Q: What is the target?

A: A putative NTP-binding protein from Spiribacter salinus, containing a STAS domain. The site is a largely helical, hydrophobic surface bordered by charged residues.

Q: Here is the target sequence: MTANDPAPVLSGEAPGELALAGSLRFADVTGLLETLPVGAGAYQVDLSGLGAVDSAGVALILEWRLRLEAAGGTLTITNPPQRLVRLAGIGGVAKLLGLKTNEWGTADA

And the starting 64-residue minibinder: SEEEAREAYRAAFYYAKSLLPPGKKVTDEDIAKVEKALAEQPPGSARAMVLRDMIESLKEKKNQ

Here is the predicted structure of the unmutated complex.
């Protein structure tokens, strides 16, 4: 699964319910940054389809949230892979990603 | 603070991105450049984290 992770695919309706699937690693993220939908309204992004993620994936979501907030919108993440939650926690930015700290990592509490 | 962590993380990501302009094939020399930059960073820094992930990602894409 990790050797040939598929390119990231963003689908759904913006604003509204979206899904982001595939790989969010450094090489995948740089192109995706140029195409992120931005606007007013509530964006809800389902991450259950993500495979490989790294710190660039965390950076992408931070940037997307900031762009949306500047445009009058909001970003909510659902079903984040455990690796994304852990990376955000290590980087100290879990709340800024909109991740609920107790829903995904209660074992540490 | 979490705001400070956010800014460090964002800055590290854009720094890493700046090391290799888009639209170029990734070569072994490019990867070595990023590895050298990583060696210059404090081990626990946001830059080190992002550069390490960058190197891993570039090596995988080069093999595709």

How do they meet?

A: Binder helices 1 and 3 lie across the target, from F26 to L96. All structures and binding changes here are predictions, not measurements. Each design alters the best binder so far, called the parent.

Q: Binder S57 touches target F26 and hydrogen-bonds to A27's backbone, while E60 pairs with target R25. How would S57L with E60K fare?

A: Likely far worse than the parent, with no reliable pose. Leucine may crowd the site, and lysine may repel R25.

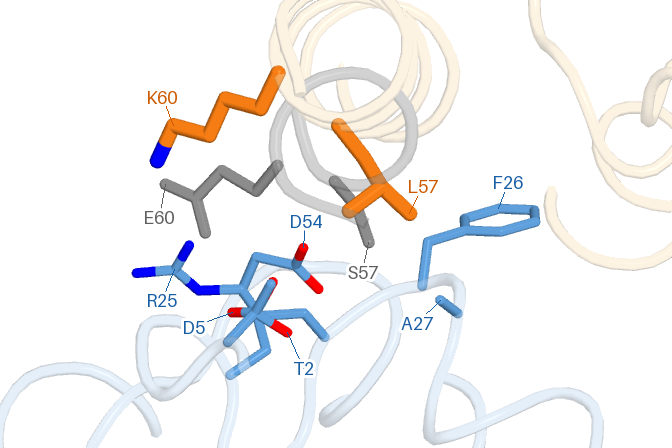
S57L and E60K near target R25, F26 and A27, with old side chains gray, new ones orange and target residues blue. Dashes in these pictures mark polar contacts in a single prediction; the text counts only contacts that most of the models share.

Q: Binder F13 contacts target F26, V29, L33, A56 and A59. Does F13E, again with E60K, weaken binding?

A: Yes, greatly, in the prediction, and no convincing complex forms. Burying a charge among hydrophobic residues is probably costly, though E60K may contribute.

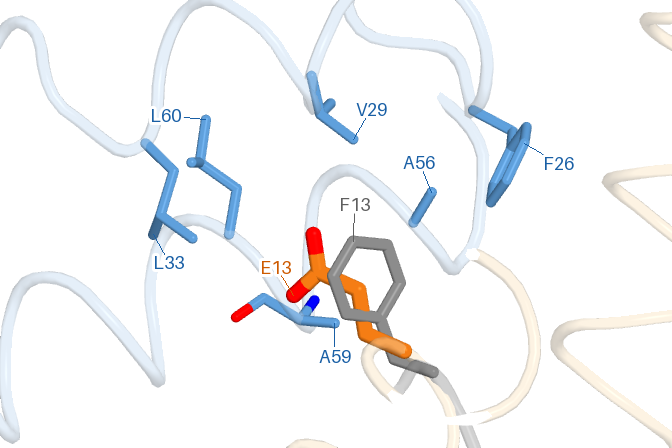
F13E among target F26, V29, L33 and A59.

Q: Binder E2 touches target G92, V93, K95 and L96, and D53 hydrogen-bonds to target S55. Is E2K with D53N harmful or helpful?

A: Very harmful, as modelled, leaving the pose uncertain. Both lose a carboxylate that may be holding backbone NH groups.

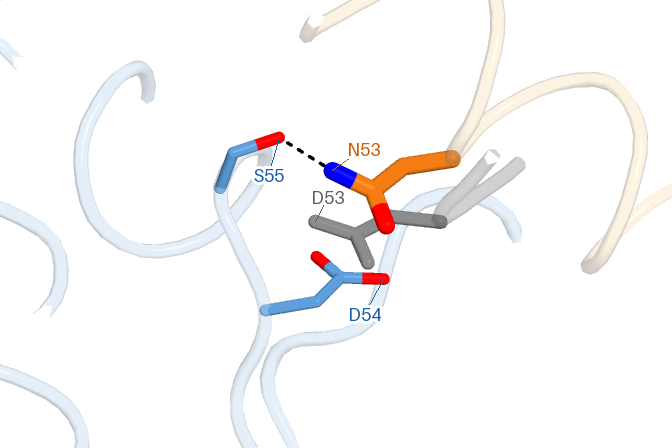
D53N beside target D54 and S55.

Q: Binder A16 rests on target F26. Is A16G going to bind worse?

A: No, it is predicted to bind better and becomes the parent. Glycine only grazes F26, but binder Y14 and K17 now reach target L33, and Y14 hydrogen-bonds to target R67. Losing the methyl may let helix 1 settle differently.

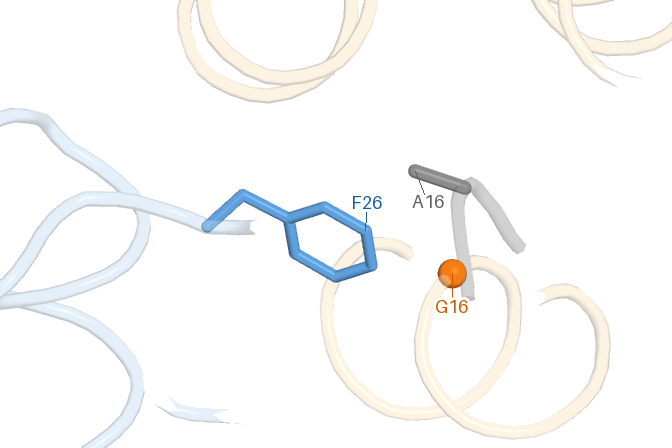
A16G beside target F26.

Q: Binder P21 has no lasting contact, P22 brushes target G31, and S57 and E60 meet target F26, A27 and R25. Is this a worse binder after P21H, P22Y, S57I and E60F?

A: Yes, far worse by prediction, with no dependable pose. Bulk at 57, the lost salt bridge or a loop stripped of prolines could be responsible.

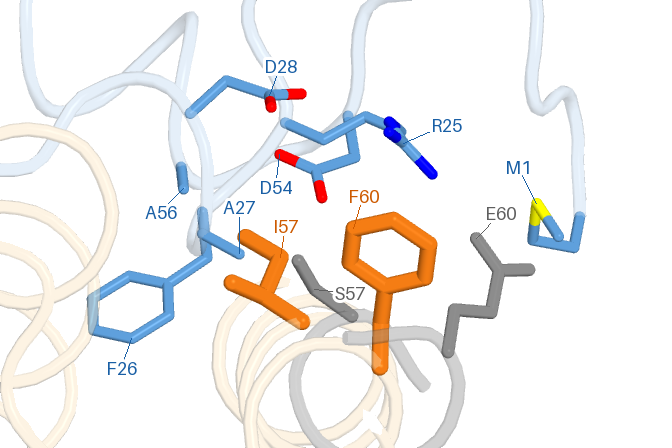
S57I and E60F, laid onto the parent's pose, near target R25, F26 and A27.

Q: Binder Y14 lies against target L33 and hydrogen-bonds to E63 and R67. Would Y14F be worth keeping?

A: Not especially; predicted binding barely changes, so tyrosine stays. The ring still meets L33 and E63, suggesting the hydroxyl's bonds add little.

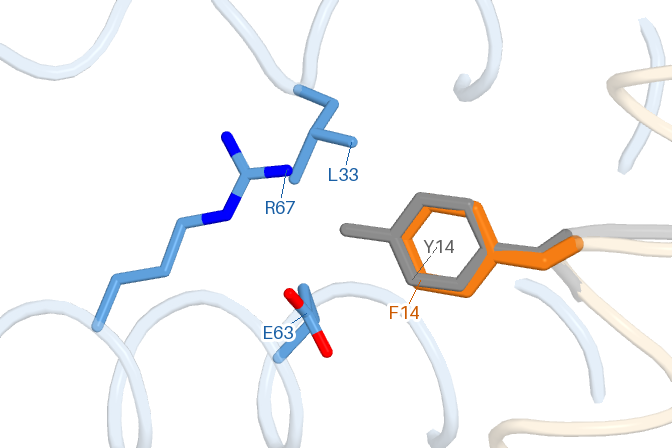
Y14F near target L33, E63 and R67.

Q: Binder R6 leans on target L96. How would R6M compare?

A: Likely on par with the parent, which stays. Methionine adds target L62 and L66, but binder E2 loses contacts, perhaps cancelling the gain.

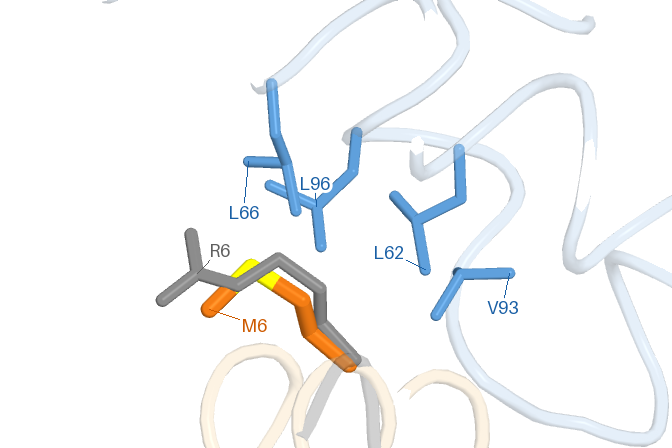
R6M among target L62, L66 and L96.

Q: Binder E3 has no regular partner, K17 touches target L33, V50 grazes S55, and S57 meets F26 and A27. Do E3K, K17R, V50M and S57A together weaken binding?

A: No, they are predicted to strengthen it, and all four carry forward. R17 pairs with target E34 and hydrogen-bonds to T30's backbone, while M50 spreads over target F26, S55, A56 and A59. K3 stays clear and A57 makes only light contact. Longer reach at 17 and 50 plausibly helps, though neither is isolated.

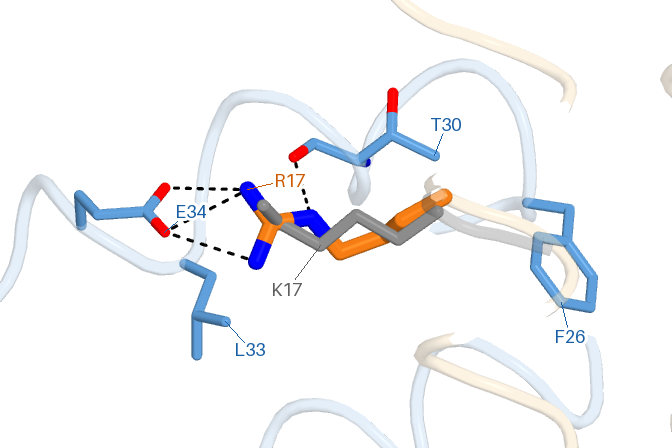
K17R near target T30, L33 and E34.

Q: Binder R6 touches target L66 and L96, G16 grazes F26, and R17 and M50 hold those new contacts. Is combining R6E, G16A, R17K and M50V harmful or helpful?

A: Harmful, according to the prediction. E6 gains a salt bridge to target R65, but K17 loses the E34 pairing and V50 keeps only F26. The three reversions probably outweigh the new bridge.

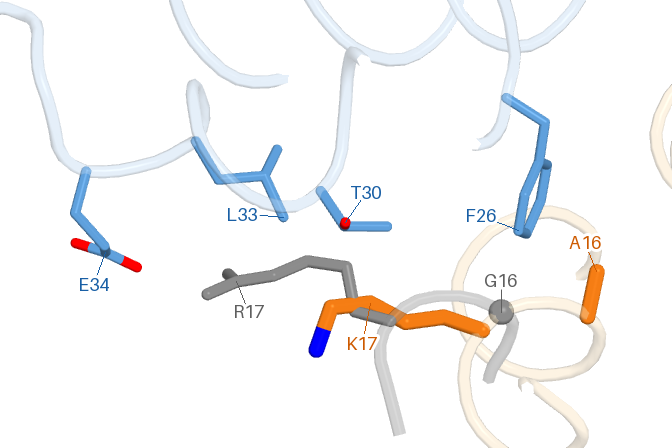
R17K and G16A near target F26, T30 and E34.

Q: With binder G16 skimming target F26 and E56 pairing with R25, is G16M plus E56I going to bind worse?

A: Yes, worse is the expectation. M16 reaches F26, but I56 loses R25 and binder R17 loses its bond to target T30. Methionine may prop helix 1 away.

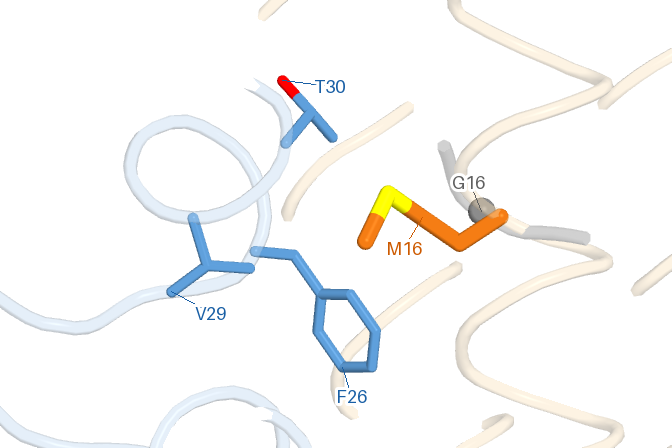
G16M beside target F26, V29 and T30.

Q: Binder G16 skims target F26, and R17 engages T30, L33 and E34. Is this a worse binder after G16F and R17L?

A: Yes, it is predicted to bind worse. F16 covers F26 and T30, but L17 keeps only T30. Added hydrophobic contact apparently fails to replace arginine's polar bonds.

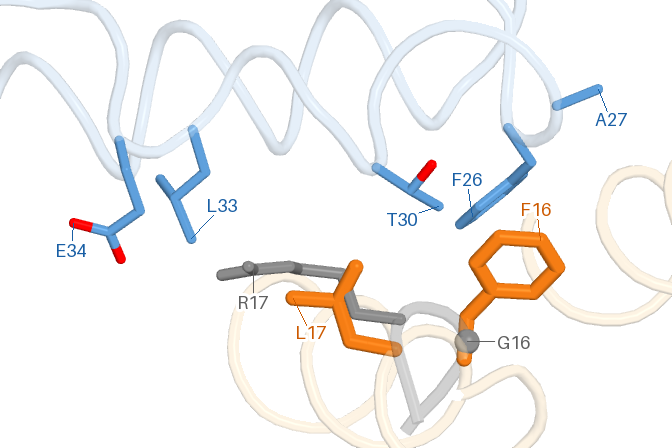
R17L and G16F near target F26, T30 and E34.

Q: Besides those contacts, binder L20 touches target F26 and T30, and E56 pairs with R25. Would G16H, R17W, L20F and E56F be worth keeping?

A: No, modelled binding declines sharply. H16 and W17 touch the target, but both salt bridges vanish and F20 finds no stable partner. The rings seem poorly suited to this charged edge.

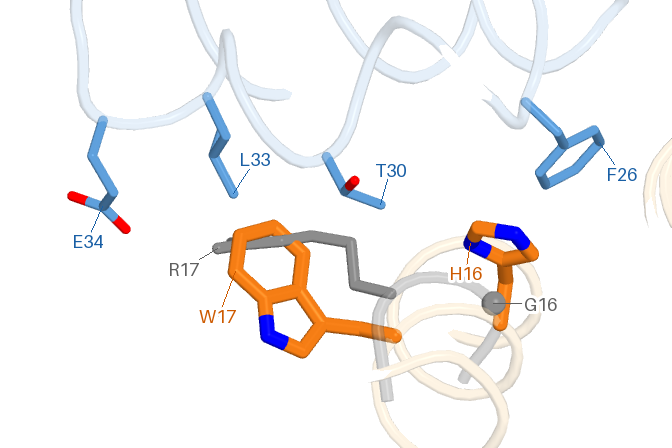
R17W and G16H near target F26, T30, L33 and E34.

Q: Binder Y9 touches target V58, A59, L62, G91 and V93 and hydrogen-bonds to L87's backbone; P21 has no steady contact. How would Y9L with P21E fare?

A: Likely far better, and both join the parent. L9 keeps L62, G91 and V93, while binder A5, R6 and M49 gain target G92, L62 and L87, respectively. The smaller leucine may allow closer seating, although E21 could help without touching the target.

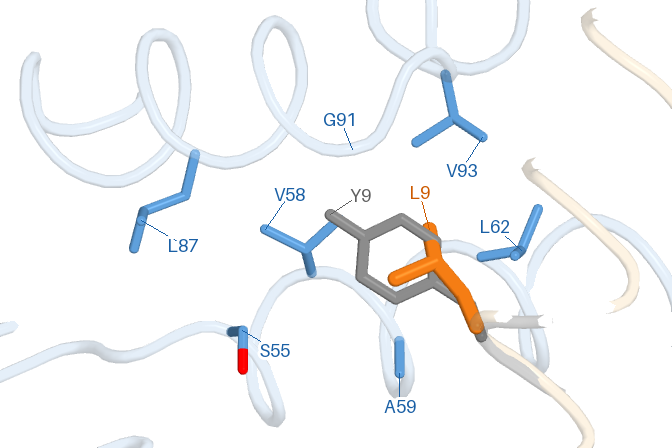
Y9L among target L62, L87, G91 and V93.

Q: Binder A46 sits on target G91, and A57 on F26 and A27. Does A46L with A57K weaken binding?

A: Yes, the predicted loss is large. L46 adds target S55, V58 and L87, but binder L9 loses target L62, and K57 approaches positive R25. Wedging and repulsion are both plausible.

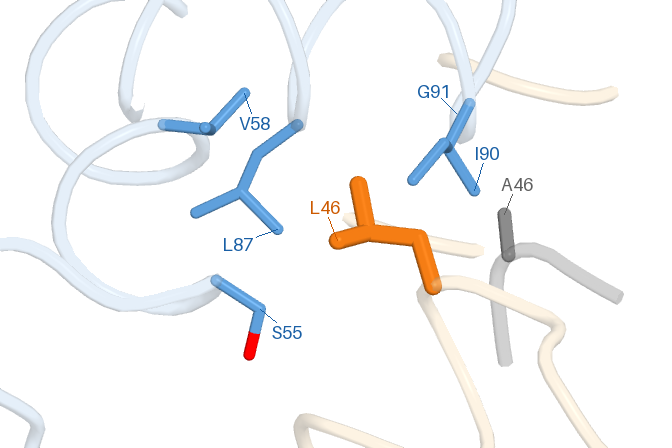
A46L near target S55, V58, L87 and G91.

Q: Binder A5 touches target G92, R10 pairs with E63, F13 sits among F26, V29, A59 and L60, and E56 brushes R25. Are A5L, R10W, F13W and E56W together harmful or helpful?

A: Severely harmful, as computed, with no trustworthy pose. Four larger side chains may overfill the interface, and R10's charge is gone.

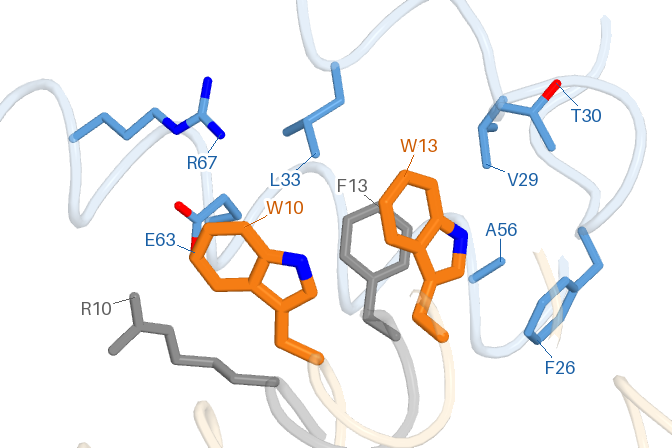
F13W and R10W near target F26, V29, L33 and E63.

Q: Binder R6 touches target L62 and L96, R10 pairs with E63, D53 bonds to S55, and E56 brushes R25. Is R6K, R10A, D53Y and E56D going to bind worse?

A: Yes, much worse in the prediction, and the placement is unresolved. Losing the polar anchors at 10 and 53 is a possible cause.

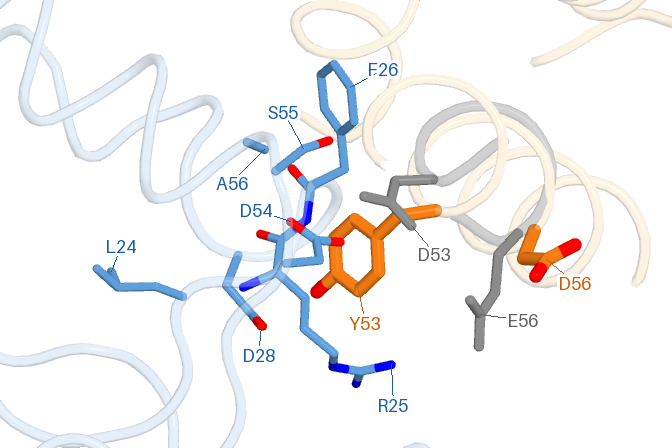
D53Y and E56D, laid onto the parent's pose, near target R25, D54 and S55.

Q: Which design is best overall?

A: The one carrying E3K, Y9L, A16G, K17R, P21E, V50M and S57A, with a confidently modelled interface and far better predicted binding than the start.

Its sequence is: SEKEAREALRAAFYYGRSLLEPGKKVTDEDIAKVEKALAEQPPGSARAMMLRDMIEALKEKKNQ

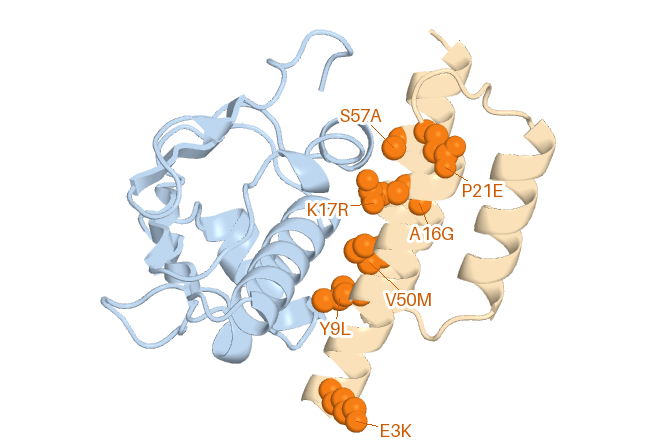
The final complex, target pale blue and binder pale orange, with side chains changed from the start as orange spheres.

Q: What does this target want from a binder?

A: The predictions favor a fitted hydrophobic centre: binder F13 and M50 against target F26 and A59, and L9 against target L62, G91 and V93. They favor small residues nearby, with glycine at 16 and alanine at 46 and 57.

Around that centre, the favored design pairs binder R10 with target E63, R17 with E34 and E60 with R25, while binder D53 hydrogen-bonds to target S55. Position 14 tolerates phenylalanine and position 6 methionine.

The predictions discourage charge at 13, bulk at the small positions, positive residues facing target R25, and trading salt bridges for hydrophobic groups. Most of that evidence comes from combined changes, so individual roles remain inferences.